# Designing a minibinder against a putative pre-16S rRNA nuclease

The surface this binder covers combines a strand, a neighboring loop and a stretch of helix, with nonpolar patches lying among charged side chains. It belongs to a putative pre-16S rRNA nuclease from Acidobacteriota, and the sequence may represent one domain of that protein. All structures here are models, and the binding outcomes are predicted from them rather than measured.

Target sequence: MNEVPETSVYRRGNQPQTPPTGKRLLAFDLGTKRVGVAVSDELWITVRALPYLRRTNWKKLLRDIAELQRTYDAQTIVVGLPLRLDGSEGEAADDARRIARNLSLSLDLPVWMQDERLTSRAAEESLRASGLTNDAIKERVDGAAAALILRDFIDQRARE

Starting binder, 74 residues: LPPEERRNPNGYTPAELARRNLIAKILGDFVRLGIAYKYFAAAEPGSPEAKEKRGDLVETAIILRIRLNRLARM

Backbone model:
């Protein structure tokens, strides 16, 4: 049985098990060349896409995310978990977990994984391939994916 | 959750549960759209706050559109 560790959050043991209310959330959709970014309001009613980050190397990514964390005073980070359709983890999911763990250690903040199957990254890629215009729509689709990841994260916590 | 757990009393299939969950999310999106509009309308026209609230409103509408498109394909 390939029981994936039930790690849905990377955090130090003395940090809260649930995201603290009254603080914004930041979410990231880790693409190969672009990282989609979204932020919530402090009441978690709305989410908003932010400009994507260019994905080059770990040091640059960490610096960019740290700047966003300081700007928005976010106390919780959400990272999309790109599972295969059958729910198994592949190379993309392993990479996302590695980045999430390193972010949690480096920023000393909880970092949550959000299952992306419900956001349907494959469907979004299919929509792009079906004749959508390139650059402007691609930018908005990347931001929309991150915003949808964050929206779904918030929705799941509200039902719990 | 395994399908056999969901087929117990009131037995929704996984597909039916997915549709019901999506509908619940869409209903929430309509509520949030109204709230986002209220915040935008209350902000001073032309202000940085109004620009931010417009962005929140537009993003809510985009999420709703994406989810409605998903429902239509089910």
């Amino acid at each position: 049985m390939n029981e994936v560790p039930e790690t849905s959050v990377y955090r130090r043991g003395n940090q809260p098990q649930t995201p603290p209310t009254g603080k914004r959330l930041l979410a990231f959709d880790l693409g190969t060349k672009r990282v989609g970014v979204a932020v919530s309001d402090e009441l978690w009613i709305t989410v908003r896409a932010l400009p994507y980050l260019r994905r080059t190397n770990w040091k640059k990514l960490l610096r960019d995310i740290a700047e966003l964390q300081r700007t928005y005073d976010a106390q919780t980070i959400v990272v999309g978990l790109p599972l295969r359709l059958d729910g198994s983890e592949g190379e993309a999911a392993d990479d996302a977990r590695r980045i999430a763990r390193n972010l949690s250690l480096s920023l000393d903040l909880p970092v949550w994984m959000q299952d992306e199957r419900l956001t349907s990254r494959a469907a979004e890629e299919s929509l792009r391939a079906s004749g959508l215009t390139n650059d402007a729509i691609k930018e908005r689709v990347d931001g929309a994916a991150a915003a949808l990841i964050l929206r779904d994260f918030i929705d799941q916590r509200a039902r719990e | 959750l395994p399908p056999e757990e969901r087929r117990n009393p009131n037995g929704y299939t996984p597909a039916e549960l997915a549709r019901r969950n999506l509908i619940a999310k869409i209903l929430g999106d309509f509520v949030r759209l109204g709230i986002a509009y209220k915040y935008f309308a209350a902000a001073e026209p032309g202000s940085p706050e109004a620009k931010e609230k417009r962005g929140d409103l537009v993003e809510t509408a985009i999420i709703l559109r994406i989810r409605l498109n998903r429902l239509a394909r089910m």

The binder approaches with two helices. On helix 1, K25 and R32 form salt bridges with target D152 and D155 respectively, while R32 and I35 rest against target I45. On helix 2, E52 and D56 pair with target R48, E59 and I63 lie against target A147, and R67 bridges to target D152 and D155. Both binder arginines also sit near the like charge of target R151.

Each step makes replacements in the binder and is compared with the best design so far.

1. What happens with D29E on helix 1 and R67H on helix 2? Prediction: The variant ranks much lower, and the model cannot place it reliably. Binder D29 only grazes target R151, whereas R67 pairs with target D152 and D155. Histidine is shorter and mostly uncharged, so losing those salt bridges is the likelier cause.

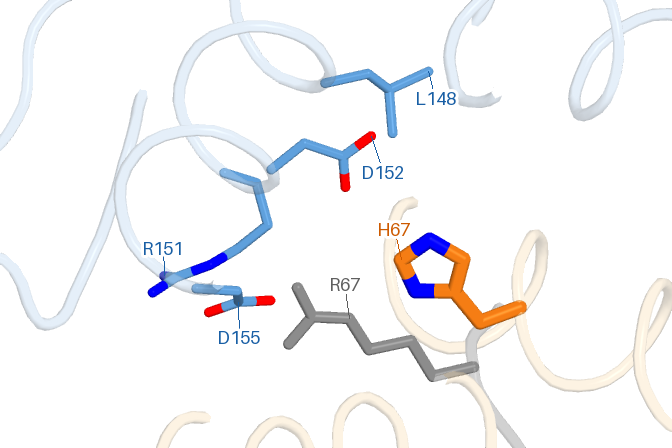
R67H beside target L148, R151, D152 and D155, with the old side chain gray, the new one orange and target residues blue. Only one of the repeated predictions is pictured each time, with dashes for its possible hydrogen bonds; a bond that most other predictions lack is treated as absent in the text.

2. How does the binder fare with Y39V on helix 1 and E52Y on helix 2? Prediction: There is a predicted gain, and both replacements carry forward. Valine gives up the old tyrosine's faint contact with target L43 and I45. Y52 trades a salt bridge with target R48 for packing and a backbone hydrogen bond to the same residue. Elsewhere, binder R65 gains a hydrogen bond to target S126 and binder R70 meets target A122, so the benefit may be spread out.

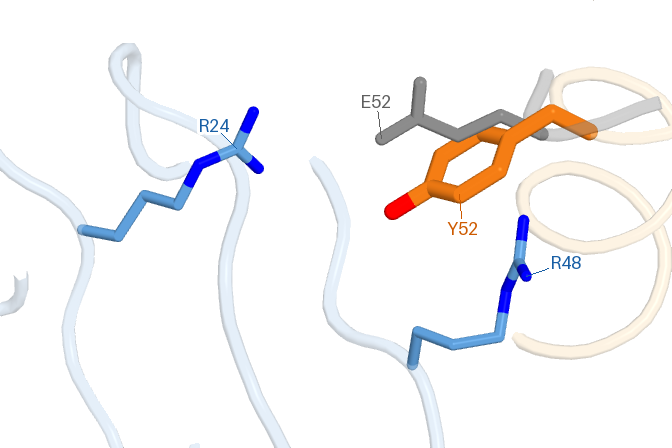
E52Y with target R24 and R48.

3. What follows from R32L on helix 1 and R67Q on helix 2? Prediction: The predicted effect is strongly negative, with no dependable binding position. The arginines supply salt bridges to target D152 and D155, which neither leucine nor glutamine can form. That attraction probably outweighs any repulsion from target R151.

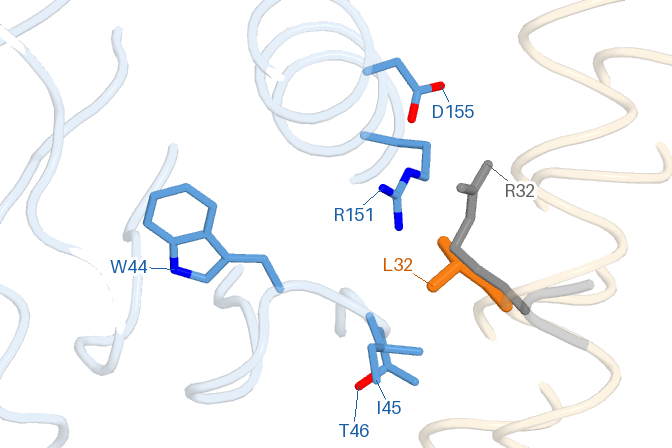
R32L, laid onto the earlier design's pose, with target W44, I45, T46, R151 and D155.

4. What do D56L, I66M, R67P and R73K, all on helix 2, do together? Prediction: They bring a large predicted loss and leave the complex uncertain. Binder I66 lies against target A122 and A123, and R73 only brushes target E125. The likelier culprits are leucine, which cannot keep D56's salt bridge to target R48, and proline, which removes R67's charge and tends to break helices.

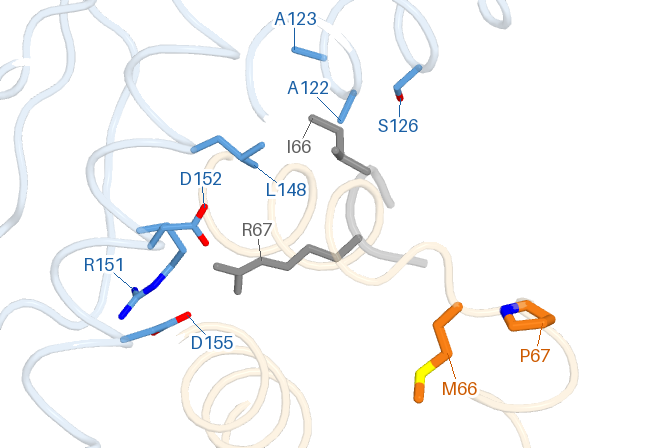
R67P and I66M, laid onto the earlier design's pose, with target A122, A123, S126, L148, R151, D152 and D155.

5. How do K53Q and G55Q on helix 2 affect the ranking? Prediction: The design ranks far lower, without a trustworthy placement. Binder K53 has no lasting target contact and G55 only skims target R48. Glutamine might crowd the space beside R48, but the old contacts do not explain so large a drop.

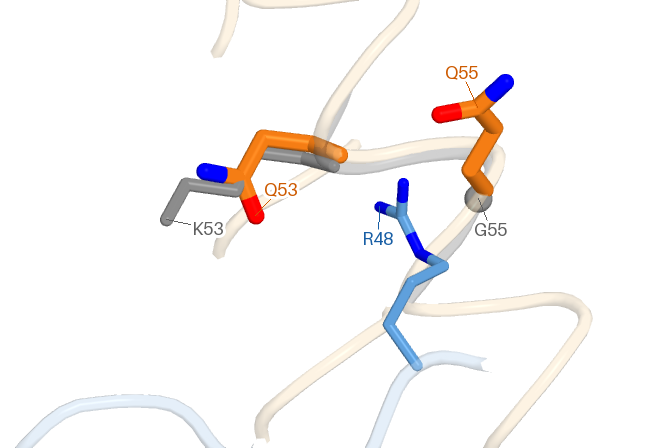
G55Q and K53Q, laid onto the earlier design's pose, with target R48.

6. What comes of K25R on helix 1 and K53R on helix 2? Prediction: The ranking is essentially unchanged, and neither is kept. Binder R25 preserves lysine's salt bridge with target D152 and its contact with D155, while position 53 still stays clear of the target. Either positive side chain appears to serve at 25.

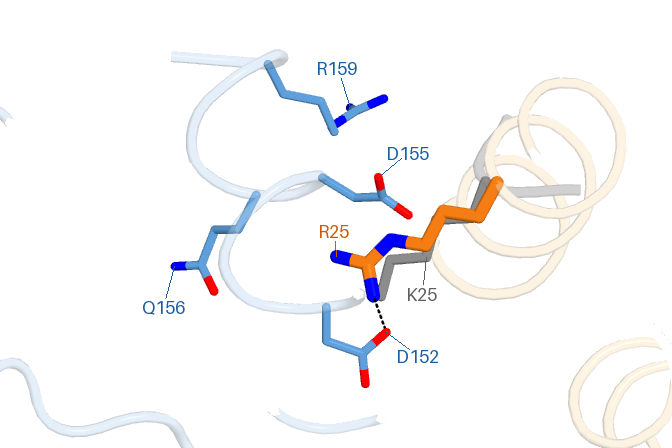
K25R with target D152, D155, Q156 and R159.

7. What is the effect of D56N and E59M on helix 2? Prediction: The variant ranks higher and becomes the best design so far. Binder N56 stays against target T46 and swaps the salt bridge with target R48 for a hydrogen bond. M59 loses glutamate's hydrogen bond to the target A49 backbone but still lies along V47, R48 and A147. Methionine plausibly suits this largely nonpolar spot better than a charge, though the replacements are not tested separately.

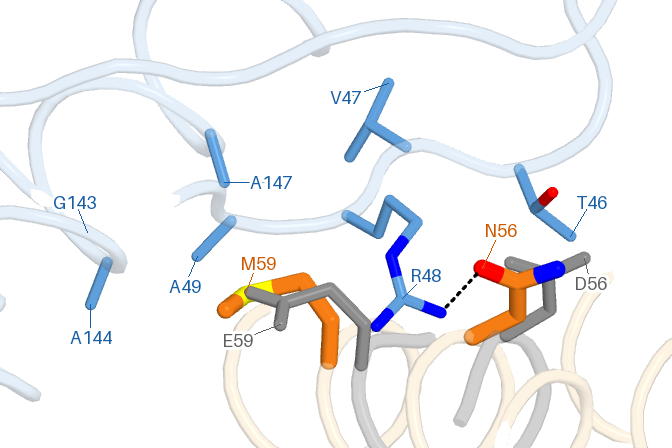
E59M and D56N with target T46, V47, R48, A49, G143, A144 and A147.

8. Where do N10D in a binder loop and V39R on helix 1 leave the design? Prediction: It ranks about level, so neither is adopted. Position 10 makes no lasting target contact in either form. Binder R39 reaches where valine does not, pairing with target D41 and leaning on I45, yet these contacts bring no evident net benefit.

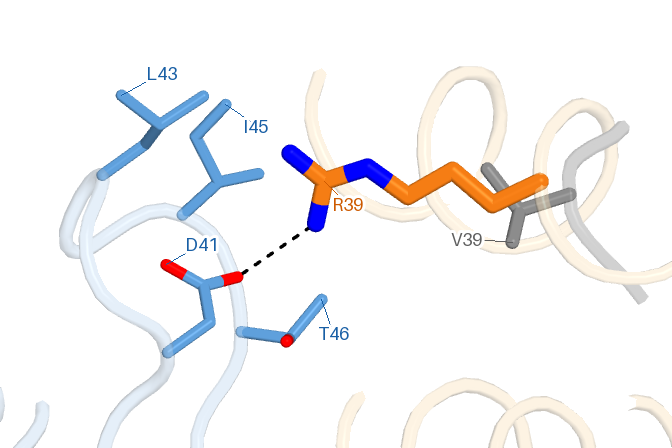
V39R with target D41, L43, I45 and T46.

9. What if V39R on helix 1 comes with Y52E, G55A and L57F on helix 2? Prediction: The predicted effect is positive, and all four carry forward. Binder R39 again engages target D41 and I45. E52 restores the salt bridge with target R48, and A55 settles against that arginine. F57, like the leucine before it, stays off the target. Binder N56 shifts its hydrogen bond from target R48 to T46, binder I63 gains contact with target L148, and binder N69 loses a hydrogen bond to target S126. A closer fit around R48 may help, as may alanine's preference for helices, but no replacement can be credited alone.

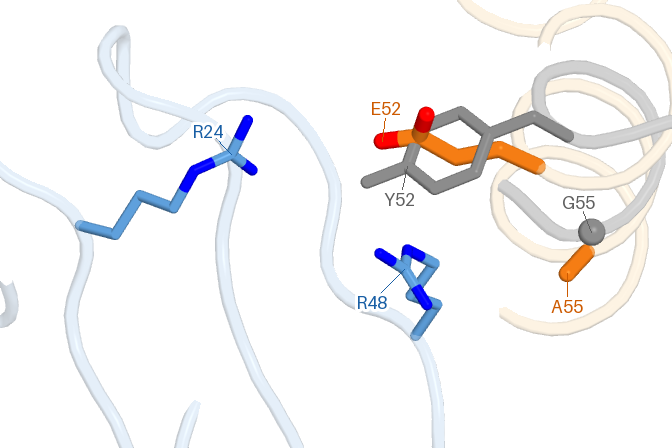
Y52E and G55A with target R24 and R48.

10. How does the design respond to N21A on helix 1 and R67A on helix 2? Prediction: A large predicted loss results. Neither alanine holds a target contact. Binder N21 only grazes target R159, so the loss of R67's bridges to target D152 and D155 probably matters more. Binder K25 also loses its bridge to D152, and binder D29 ends up near the like charge of D155.

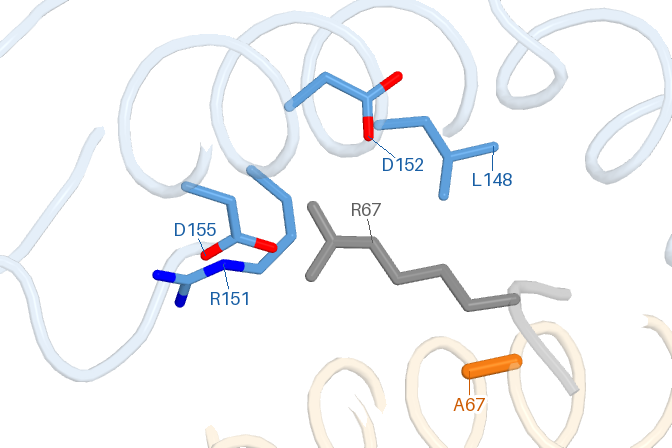
R67A with target L148, R151, D152 and D155.

11. What results from N21S and K25F on helix 1, with I66E and R70T on helix 2? Prediction: This combination ranks lower. Binder F25 lies against target D155, Q156 and R159 but forfeits the salt bridge with D152. E66 abandons isoleucine's contacts with target A123 and L148, a nonpolar patch ill suited to a charge. Either change could be responsible, as positions 21 and 70 stay marginal. Binder D29 again nears target D155.

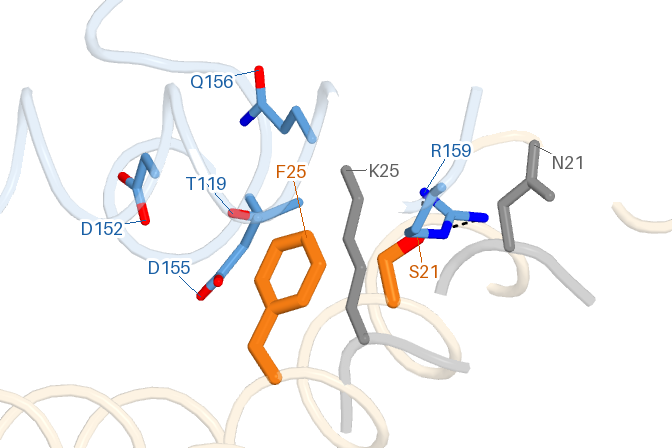
K25F and N21S with target T119, D152, D155, Q156 and R159.

12. How do A55E and I63V on helix 2 compare? Prediction: The predicted effect is negative. Binder E55 adds a salt bridge with target R48, and V63 still touches target L148 and R151. Valine may fill the space less well, or glutamate may crowd binder E52, but the contacts alone do not account for the loss.

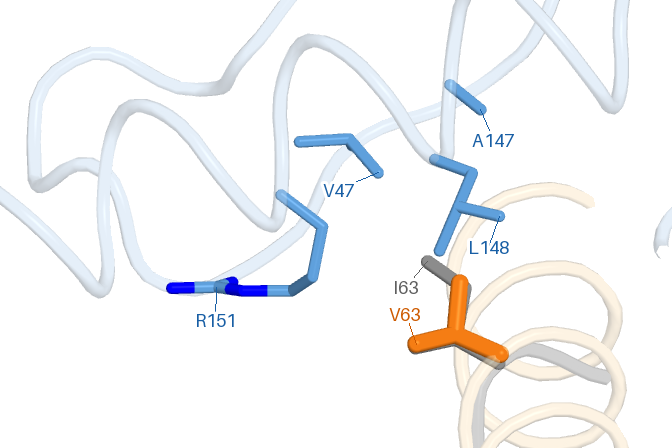
I63V with target V47, A147, L148 and R151.

13. What does pairing K25R on helix 1 with N56H on helix 2 do? Prediction: The variant falls much lower in rank. Binder R25 keeps the bridge to target D152, though it sits near the like charge of R159. H56 hydrogen-bonds to the target V47 backbone instead of T46. Binder I62 and R65 gain contacts with target S126, but binder R32 and I35 leave target I45, and binder R39 loses target D41. Since K25R is tolerated in step 6, the histidine ring may be shifting the binder.

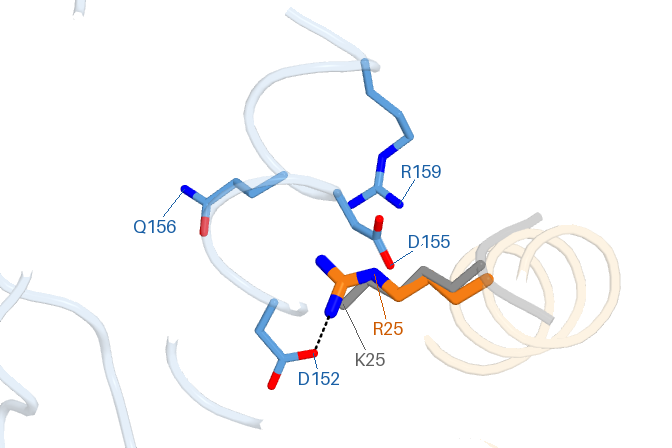
K25R with target D152, D155, Q156 and R159.

14. What about N21Q and K25H on helix 1, with I63L and R65F on helix 2? Prediction: The predicted loss is large. Binder H25 touches target D155 but lacks lysine's bridge to D152, a plausible cause. L63 keeps target L148 and R151 and adds A147. F65 drops a faint contact with target S126 and L127, and Q21 remains marginal.

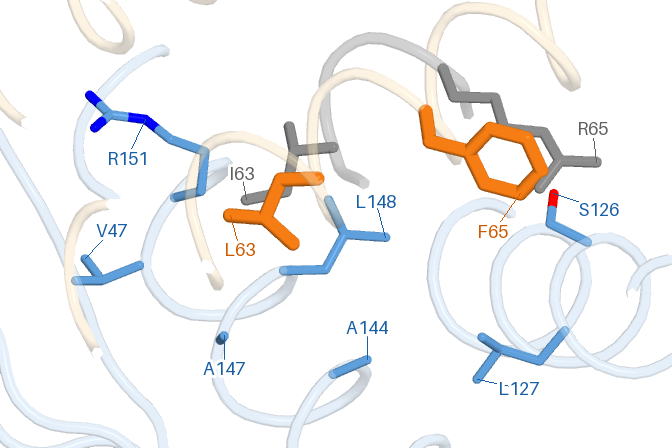
I63L and R65F with target V47, S126, L127, A144, A147, L148 and R151.

15. What changes with N21H on helix 1 and N56Q on helix 2? Prediction: The predicted effect is neutral, and neither is kept. Binder H21 rests more fully against target R159. Q56 reproduces asparagine's hydrogen bond to target T46 and its packing against T46 and R48, suggesting that either amide fits.

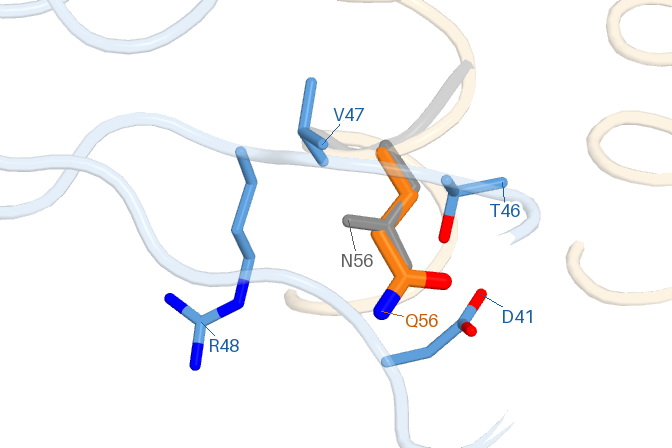
N56Q with target D41, T46, V47 and R48.

16. How do N56Q, M59Y, I66V and R67S fare together on helix 2? Prediction: They rank far lower, and no reliable complex emerges. With N56Q tolerated in step 15, suspicion falls on the others. Serine cannot replace R67's salt bridges, tyrosine may be too bulky beside target V47, A144 and A147, and valine offers less to target A123 and L148.

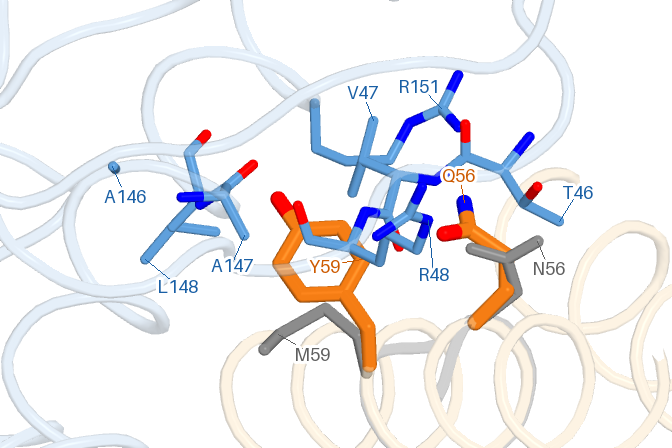
M59Y and N56Q, laid onto the earlier design's pose, with target T46, V47, R48, A146, A147, L148 and R151.

17. What is the outcome of I35V on helix 1 and N56L on helix 2? Prediction: The effect is predicted to be strongly negative. Binder L56 nestles against target T46, V47 and R48 but cannot hydrogen-bond through its side chain. The shorter V35 hardly reaches target I45, and binder R39 loses that contact too. Both the missing bond and the looser packing may contribute.

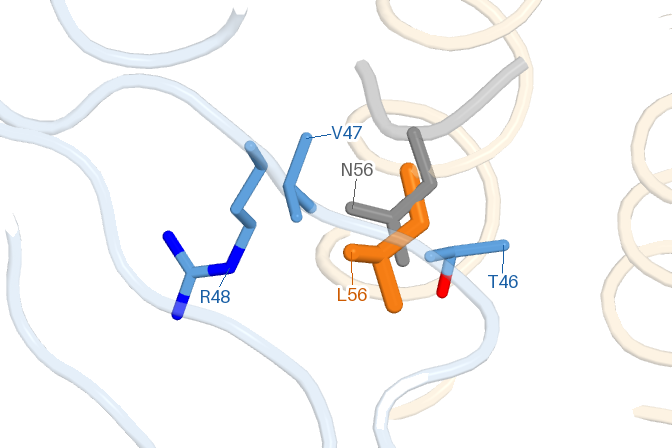
N56L with target T46, V47 and R48.

18. What happens with I35W on helix 1 and N56Q, I63W and R70M on helix 2? Prediction: There is a large predicted loss, with the binder's position unresolved. Binder I35 fits against target I45, and I63 against target L148 and R151, so tryptophan may overfill either site. N56Q is tolerated earlier, and binder R70 only skims target L118 and L148.

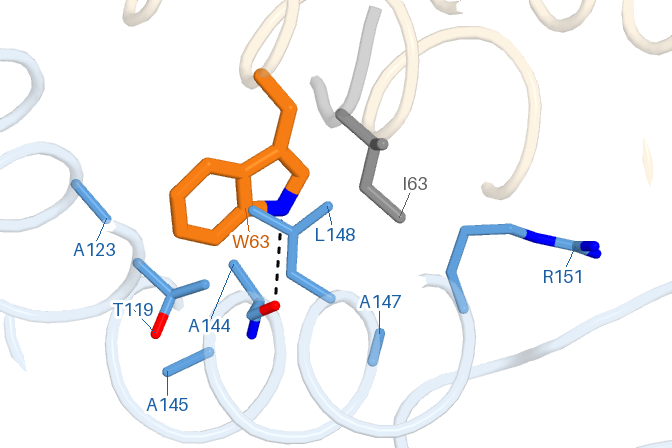
I63W with target T119, A123, A144, A145, A147, L148 and R151.

19. What follows from R32T and I35P on helix 1, with E52Q and I63F on helix 2? Prediction: The design ranks much lower and cannot be placed with confidence. Threonine and glutamine remove the charges that pair with target D155 and R48. Proline may distort the helix facing target I45, and phenylalanine may crowd target L148. Their shares cannot be separated.

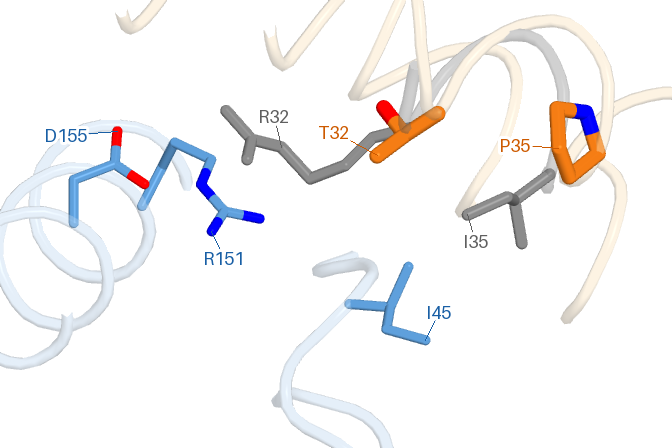
R32T and I35P, laid onto the earlier design's pose, with target I45, R151 and D155.

The best design overall comes from step 9. It ranks far higher than the start, has a confidently modeled interface, and carries Y39R, G55A, D56N, L57F and E59M, with position 52 back to glutamate.

Final binder: LPPEERRNPNGYTPAELARRNLIAKILGDFVRLGIAYKRFAAAEPGSPEAKEKRANFVMTAIILRIRLNRLARM

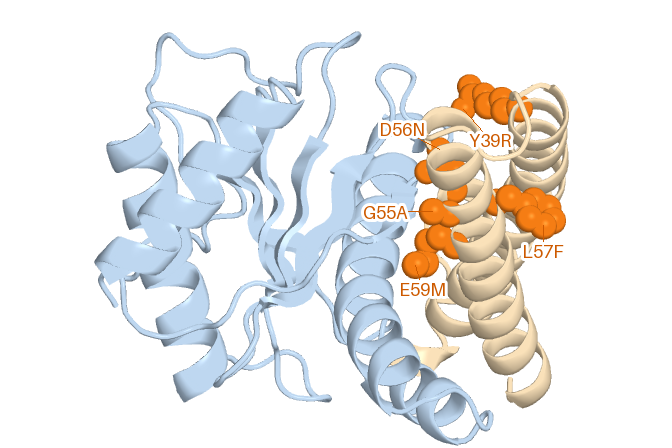
The whole final complex, with the target pale blue, the binder pale orange and side chains that differ from the start as orange spheres.

For this target, the predictions favor positive side chains at binder positions 25, 32 and 67, facing target D152 and D155. Lysine or arginine appears to serve at 25. Every variant lacking R32 or R67 ranks far lower, although each also carries other replacements.

They also favor moderately sized nonpolar side chains: binder I35 against target I45, M59 against V47, A144 and A147, I63 against L148, and I66 against A123 and L148. Along the target strand, the preferred binder has E52 pairing with R48, a small A55 beside it, and asparagine or glutamine at 56 bonding to target T46. Binder R39 pairs with target D41, though its own benefit is unproven.

The predictions argue against neutralizing the positive cluster, putting proline in the helices, placing large rings at 35, 59 or 63, and using leucine or histidine at 56. An added salt bridge does not by itself ensure a predicted gain.